# Reading the interface between an antibody Fv and elongation factor P

The target is elongation factor P from Sphingomonadales: MRKLIALIAVLAASAPAHGLNGGMLKTMPHGRYECALPGDATGPAWTSVPDESFVLSGASSYRSEAGHGTYILKGRNFTFTRGPFKGRNFRRTGNAELQSIEPEGSLGRMICIRVSSTH

The starting binder is an antibody Fv: VH: QVQLQQSGPRLVRPSQTLSLTCAISGDSIDKDDTFWSWIRQSPSRGLEWLGRTYYDDRWDDDYAVSVKSRITVNPDTSRNQFTLQLNSVTPEDTALYYCARRQDTDDSYGWNFDYWGQGTLVTVSS VL: QSALTQPASVSGSPGQSITISCTGTSSDAEYLDNASWYQQHPDKAPKVLLYEVSKRPSGVSSRFSGSKSGNTASLTISGLQAEDQADYHCSSLSRGLQLVFGGGTKLTVL

Computed backbone of the complex, before any changes:
Amino acid sequence: MRKLIALIAVLAASAPAHGLNGGMLKTMPHGRYECALPGDATGPAWTSVPDESFVLSGASSYRSEAGHGTYILKGRNFTFTRGPFKGRNFRRTGNAELQSIEPEGSLGRMICIRVSSTH
Amino acid sequence: QVQLQQSGPRLVRPSQTLSLTCAISGDSIDKDDTFWSWIRQSPSRGLEWLGRTYYDDRWDDDYAVSVKSRITVNPDTSRNQFTLQLNSVTPEDTALYYCARRQDTDDSYGWNFDYWGQGTLVTVSS
Amino acid sequence: QSALTQPASVSGSPGQSITISCTGTSSDAEYLDNASWYQQHPDKAPKVLLYEVSKRPSGVSSRFSGSKSGNTASLTISGLQAEDQADYHCSSLSRGLQLVFGGGTKLTVL
Repeated sequence: MRKLIALIAVLAASAPAHGLNGGMLKTMPHGRYECALPGDATGPAWTSVPDESFVLSGASSYRSEAGHGTYILKGRNFTFTRGPFKGRNFRRTGNAELQSIEPEGSLGRMICIRVSSTH
Repeated sequence: QVQLQQSGPRLVRPSQTLSLTCAISGDSIDKDDTFWSWIRQSPSRGLEWLGRTYYDDRWDDDYAVSVKSRITVNPDTSRNQFTLQLNSVTPEDTALYYCARRQDTDDSYGWNFDYWGQGTLVTVSS
Repeated sequence: QSALTQPASVSGSPGQSITISCTGTSSDAEYLDNASWYQQHPDKAPKVLLYEVSKRPSGVSSRFSGSKSGNTASLTISGLQAEDQADYHCSSLSRGLQLVFGGGTKLTVL
């Protein structure tokens, strides 16, 4: 009994579960993220939205001009979970790139990109 | 082994559309975390990123401000290739055009290109 | 201003160390955390040497190193060899979330 329990525990601890690489909680690269909306065809390619910018730090923390909080990243789904941005959702489109998700679940037009690894 | 093979006309008249193709072997154009770009090089402007296409549940694109009004980058999944269309060309669009891949990995967070096509010199003149 | 400034040329003798600078404006300092470096031999496509300032892809010699101070990224080539004679380009993000390249630097090995 004790040998079987120890073997099961070791096997469970050593074997990756299905979906671990795709469904695991992750963190975004630390640094300052700048957000922007698409510009029109005759103006700048992007229009900056400085009120949406944030700094990611620690394991899963952020700070902004409005305050600080936490986020989660599960697969490609990034969500602010505490603080002034709580409830905002993004899809990770690159390791340090996010695209907004509208409240109804459709992809939005705003992108956020890590512009600095120092903060 | 990833290879990017370019094709297309090398001479284009002013006001016409420049059209180039980049065929991909050893990789899939709709691969996750992968971005397919066009970059050009000229003596007067050096290297210049033009735009990209990528798949993330749908096809998206991003374009450089300098060409945004004239450029389209289109994927073709059935042929595993992507194209550049640049409308209303002028002699200032004369350049060596490259396609290039960006692949994000656990160790890569940024804008760098690990595989490049062989280059296509396009001359815009009458 | 989003242009990256590189010296037009640099030279060195075999075995020396040389440094190539890539300078943005004072407002570009944070964006240069995304600096990449490319080597381009004549009639060849660019090849990435460094990304994110100092990260080296697999297969790139440790003789190539990178650093950043303020609004300047630097590529250092130690133990200069004849095959290092090439053009060198830096790139980074800039204001407006645009990818830009420096003007390029021709390295001559004497």

The site spans several target strands and their loops. It offers positive charges at Arg32, Arg76 and Arg91, negative ones at Glu34 and Glu97, exposed backbone at Asn95, and nonpolar surface at Ile113 and Val115.

Numbering is sequential along each chain. Binder residues carry VH or VL, and all others belong to the target. Each variant is built from and compared with the parent, the best design so far. Every structure and change in binding here is computed rather than measured.

## CDR-L1 and the surrounding loops

Is predicted binding preserved in the variant with VH D104E and VL D33S?

Result: No, it is predicted to be greatly reduced.

In the parent, VH Asp104 hydrogen-bonds to the Asn95 backbone, and VL Asp33 to Ser116, Ser117 and Thr118. Glutamate keeps the charge but adds length, while serine gives up charge and reach. Either could disturb these bonds, but the variant has no reliable modelled pose to check. Neither edit is kept.

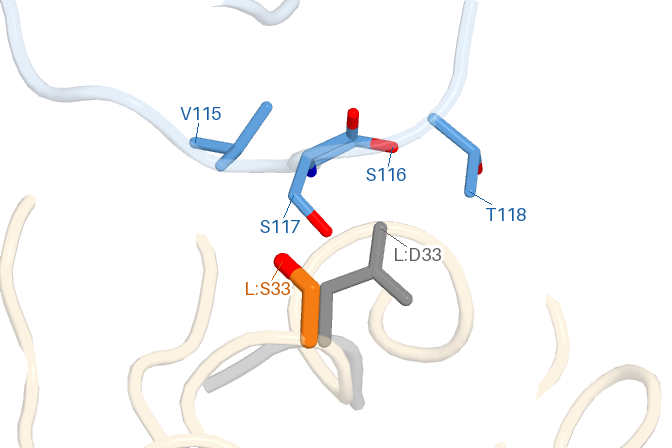
VL D33S is laid onto the parent's pose, with the old side chain gray, the new one orange, and target Val115, Ser116, Ser117 and Thr118 blue. Only one of the repeated predictions is pictured each time, with dashes for its possible hydrogen bonds; the discussion ignores those that don't recur across predictions.

If the binder carried VH D32Q and VL N34Q, would its predicted binding get stronger?

Result: No, it would be expected to weaken instead.

VH Asp32 forms a salt bridge with Arg76, which neutral glutamine cannot reproduce. VL Asn34 hydrogen-bonds to the Val115 backbone, where a longer amide may overshoot. The variant cannot be placed with confidence, so both explanations are inferences. The parent stays.

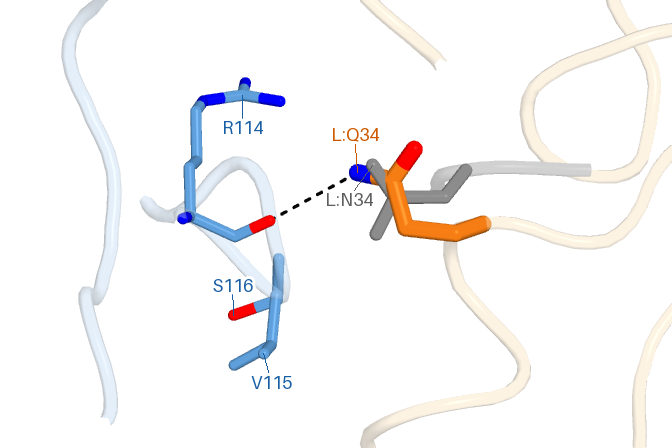
VL N34Q is shown with target Arg114, Val115 and Ser116.

Could you tell me whether VH F35N, VH D60Y and VL G96M improve the predicted affinity?

Result: No, predicted affinity drops.

The original residues only graze the target: VH Phe35 near Gly94, VH Asp60 near Gln99 and VL Gly96 near Trp46. These contacts do not explain the loss, and the variant's placement is uncertain. The edits are dropped.

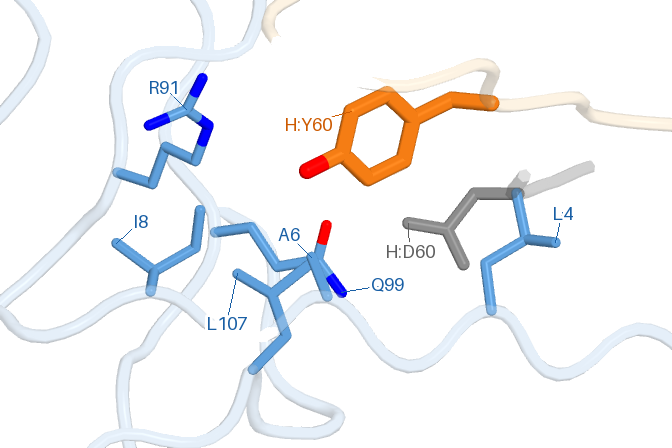
VH D60Y is shown with target residues including Arg91, Gln99 and Leu107.

Plainly, do VL E30Y and VL L97I help or harm predicted binding?

Result: They harm it badly in the prediction.

VL Glu30 pairs with Arg32, although it also lies near the like-charged Glu34. Tyrosine would remove attraction and repulsion alike. VL Leu97 rests against Glu34, Ile111 and Ile113, where isoleucine's earlier branch may fit differently. No dependable pose emerges to distinguish these effects, and the parent stands.

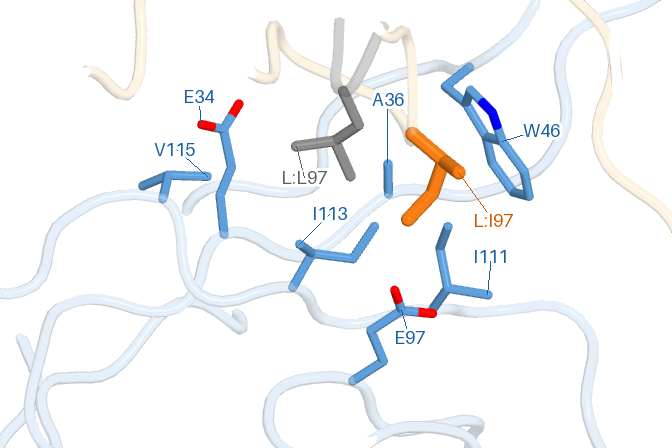
VL L97I is laid onto the parent's pose near target Glu34, Trp46, Ile111 and Ile113.

Does predicted binding survive VL Y31V with VL N34R?

Result: No, it is computed to fall sharply.

VL Tyr31 does two jobs, hydrogen-bonding to Glu34 and lying against Val115. Valine has neither its hydroxyl nor its reach. Arginine, meanwhile, may be too bulky to replace VL Asn34 at the Val115 backbone. The variant finds no convincing pose and is set aside.

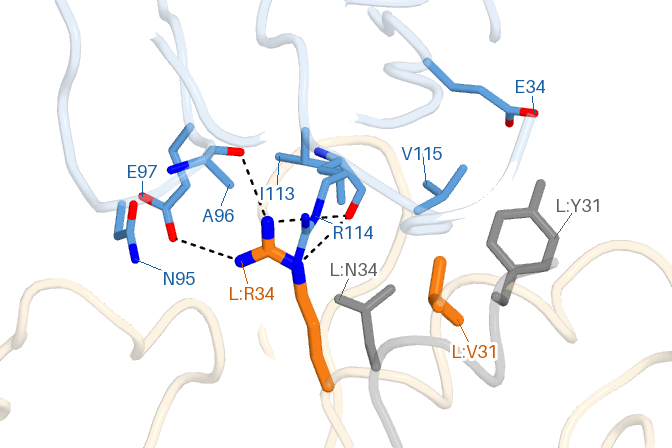
VL N34R and VL Y31V are shown with target residues including Glu34, Arg114 and Val115.

Would predicted binding strengthen if VL Y31V came with VH D33E?

Result: No, it would be expected to weaken greatly.

VH Asp33 pairs with Arg76, and glutamate retains the necessary charge. Losing VL Tyr31 is common to this variant and the previous one, which makes it a suspect. However, that edit is not tested alone, and the pose is again unresolved. The starting design remains the parent.

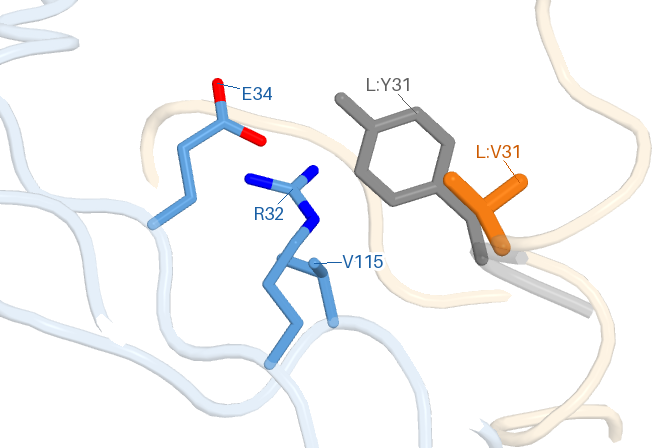
VL Y31V is laid onto the parent's pose beside target Arg32, Glu34 and Val115.

## The VH loops along target Arg91 to Gly94

Can you say whether VH D56A and VH D60Q improve the predicted affinity?

Result: Yes, predicted affinity improves.

VH Ala56 gives up the aspartate's salt bridges to Arg76 and Arg91 and settles against Thr93. VH Gln60 hydrogen-bonds to Gln99, which the shorter aspartate hardly reaches. Elsewhere, VH Asp57 gains contact with Leu107, and VH Lys68 moves its hydrogen bond from the backbone of Gly39 to that of Pro44.

Salt bridges must repay the cost of stripping water from their charges, so the new contacts may be worth more than the old. Neither edit can be credited alone, and this variant becomes the parent.

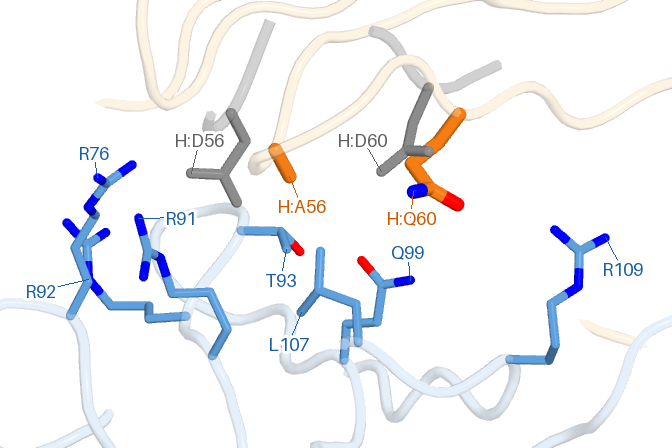
VH D56A and VH D60Q are shown with target residues including Arg76, Arg91, Thr93 and Gln99.

Do VH D33E, VH Y54W and VH A56S help or harm predicted binding?

Result: They help, by a large predicted margin.

In this parent, VH Asp33 pairs with Arg92. Glutamate keeps that bridge and also lies against Thr93 and Gly94, plausibly thanks to its extra methylene. VH Trp54, like the tyrosine it replaces, only brushes the target, and VH Ser56 loosens the alanine's contact with Thr93. VH Asp62 gains a hydrogen bond to Trp46, while VH Ser108 loses its backbone bond to Asn95.

The glutamate's packing is an attractive explanation, but the gain belongs to the edits together. All three pass into the new parent.

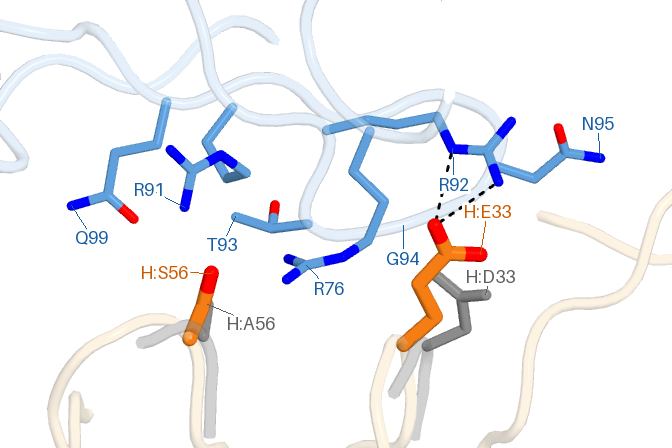
VH D33E and VH A56S are shown with target residues including Arg91, Arg92, Thr93 and Gly94.

Is predicted binding preserved with VH D32A, VH D57F and VH D106Q?

Result: No, the prediction is far weaker.

Each edit removes a salt bridge: VH Asp32 to Arg76, VH Asp57 to Arg91, and VH Asp106 to Lys26. The phenylalanine does lie against Arg91 and Leu107, but the alanine and glutamine make only glancing contact. Packing apparently cannot replace so much charge pairing, and the parent is retained.

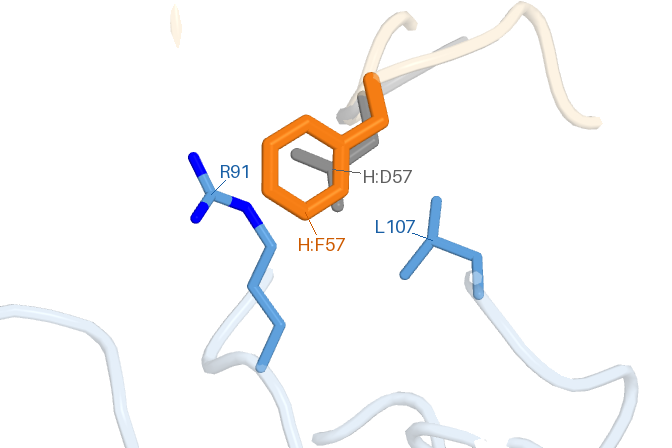
VH D57F is shown with target Arg91 and Leu107.

If the binder carried VH E33F and VH D106G, would its modelled binding get stronger?

Result: No, it is predicted to weaken severely.

VH Phe33 covers the stretch from Arg92 to Asn95 but cannot keep the bridge to Arg92. VH Gly106 loses the aspartate's hold on Lys26 and Asn95, and neighbouring VH Thr105 loses its backbone bond to Asn95, perhaps because glycine loosens the loop. Added packing elsewhere does not appear to compensate. Neither edit is kept.

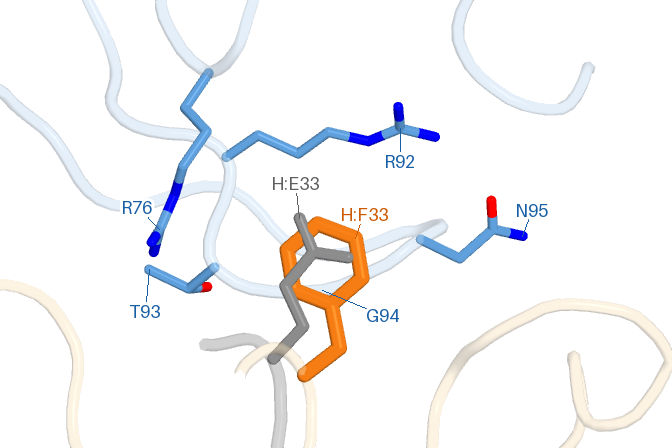
VH E33F is shown with target Arg76, Arg92, Thr93, Gly94 and Asn95.

Could you tell me whether VH S56N, VH Y109F and VL D33S raise the predicted affinity?

Result: No, predicted affinity drops steeply.

VH Asn56 adds hydrogen bonds to Arg76 and Gln99. Against that, VH Phe109 keeps Pro29 and Asn95 but loses the tyrosine's contact with Arg114, and VL Ser33 still touches Ser116 but no longer bonds to Ser117. Both variants containing VL D33S fare poorly, which suggests, without proving, that this aspartate matters. The parent stays.

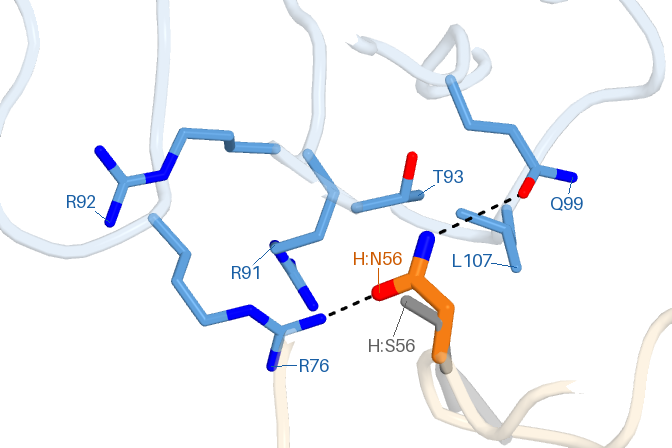
VH S56N is shown with target residues including Arg76, Thr93, Gln99 and Leu107.

## CDR-H3 and target Asn95

Put plainly, do VH D104I, VH D107N and VL E30Q help or harm predicted binding?

Result: They harm it, and the predicted loss is large.

VH Asp104 sits against Gly94 and Asn95 and hydrogen-bonds to the latter's backbone, which an isoleucine side chain cannot do. VL E30Q removes the charge that pairs with Arg32, while VH Asp107 has no lasting target contact to lose. Without a trustworthy pose the cause stays open, and the edits are dropped.

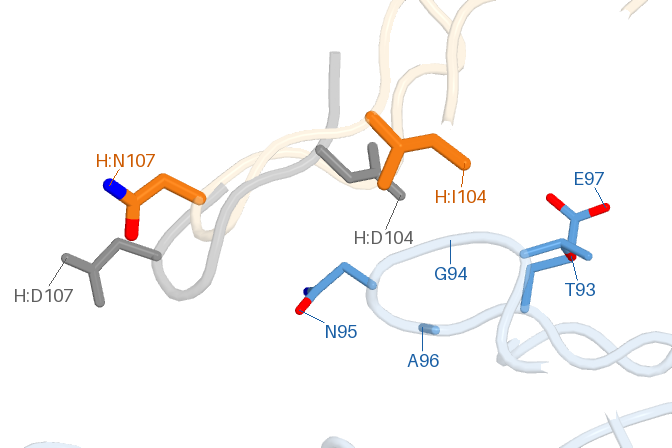
VH D104I and VH D107N are shown with the target stretch from Thr93 to Glu97.

Is modelled binding preserved in the variant with VH D104Y and VH Y109V?

Result: No, it is predicted to be much reduced.

VH Tyr104 trades the bond to the Asn95 backbone for one to Glu97. VH Val109 touches Ala96, where the tyrosine spans Pro29, Asn95 and Arg114. Some contacts appear elsewhere, but VH Glu33 loses its Arg92 bridge and VH Arg58 its bond to the Leu107 backbone. Moving bulk within this loop may shift the wider interface. The parent stands.

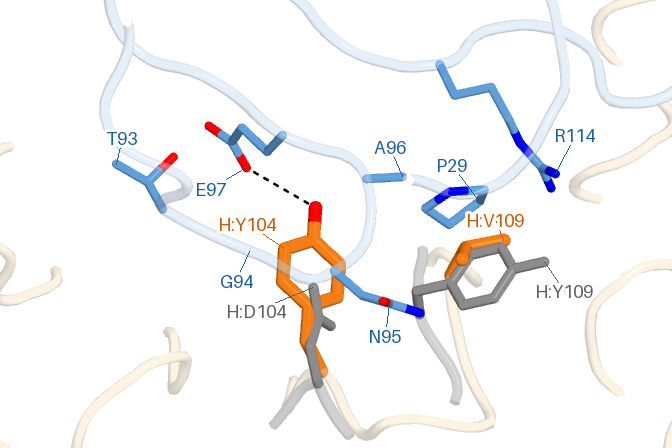
VH D104Y and VH Y109V are shown with target residues including Pro29, Asn95, Ala96, Glu97 and Arg114.

## Around target Glu97 and Glu34

Would VH R52M, VH R58K and VL Y31H make predicted binding stronger?

Result: No, it would be expected to become far weaker.

Methionine cannot replace the salt bridge from VH Arg52 to Glu97. Lysine offers fewer hydrogen-bond donors than VH Arg58, which engages the backbone of Leu107 and Gly108. Histidine may fall short of Glu34, the partner of VL Tyr31. These remain possibilities, since the model cannot place the variant reliably. It is set aside.

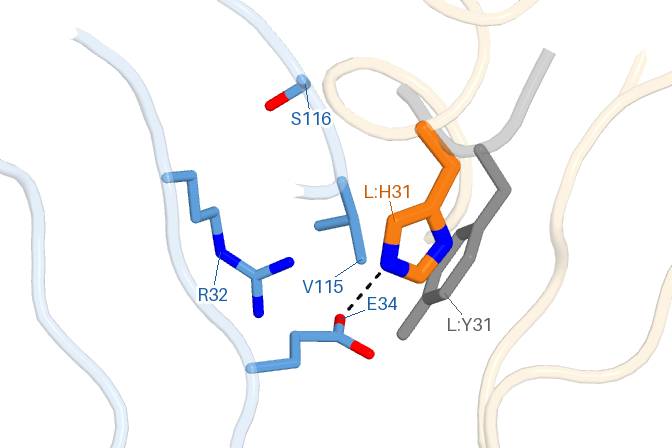
VL Y31H is shown with target Arg32, Glu34, Val115 and Ser116.

Can you say whether VH F35M and VH R52K improve the computed affinity?

Result: No, computed affinity falls a long way.

VH Met35 loses the phenylalanine's packing against Gly94. VH Lys52 is still positive but makes no steady target contact, suggesting that pairing with Glu97 depends on arginine's reach and shape. The VH Glu33 bridge to Arg92 and the VH Arg58 bond to Leu107 also disappear. The parent is retained.

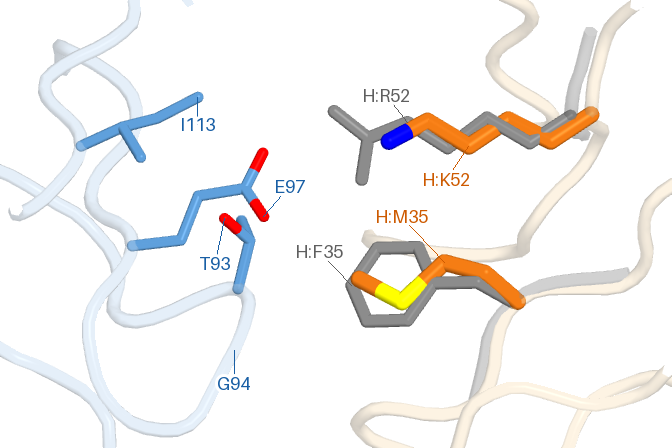
VH F35M and VH R52K are shown with target Thr93, Gly94, Glu97 and Ile113.

## The whole interface

The best design overall carries VH D33E, Y54W, D56S and D60Q, with VL unchanged, and is predicted to bind far better than the start.

Its sequence is: VH: QVQLQQSGPRLVRPSQTLSLTCAISGDSIDKDETFWSWIRQSPSRGLEWLGRTWYSDRWQDDYAVSVKSRITVNPDTSRNQFTLQLNSVTPEDTALYYCARRQDTDDSYGWNFDYWGQGTLVTVSS VL: QSALTQPASVSGSPGQSITISCTGTSSDAEYLDNASWYQQHPDKAPKVLLYEVSKRPSGVSSRFSGSKSGNTASLTISGLQAEDQADYHCSSLSRGLQLVFGGGTKLTVL

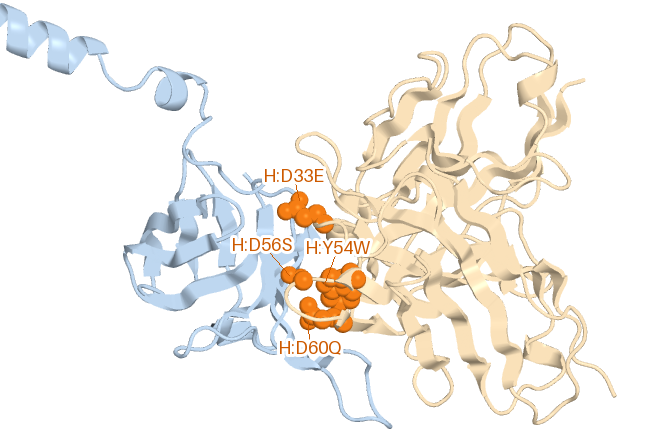
The final complex is shown with the target pale blue, the binder pale orange, and side chains that differ from the start as orange spheres.

What does this target want from a binder? Because the edits come in groups, preferences at single positions are inferred. The predictions favor acids facing the target's basic residues: VH Asp32 at Arg76, VH Glu33 at Arg92, VH Asp57 at Arg91, VH Asp106 at Lys26 and VL Glu30 at Arg32. Opposite Glu97 they favor VH Arg52, alongside the untested VH Arg102.

They also favor polar side chains of suitable length, with VH Gln60 reaching Gln99, VH Asp104 at Asn95, VL Asp33 at Ser117 and VL Asn34 at Val115. Aromatic rings supply packing at VH Phe35, VH Tyr109 and VL Tyr31, while VH position 56 can be small and neutral.

The predictions argue against trading the retained salt bridges for hydrophobic bulk, shrinking the contacting tyrosines, or assuming that a side chain of the same charge will do the same job.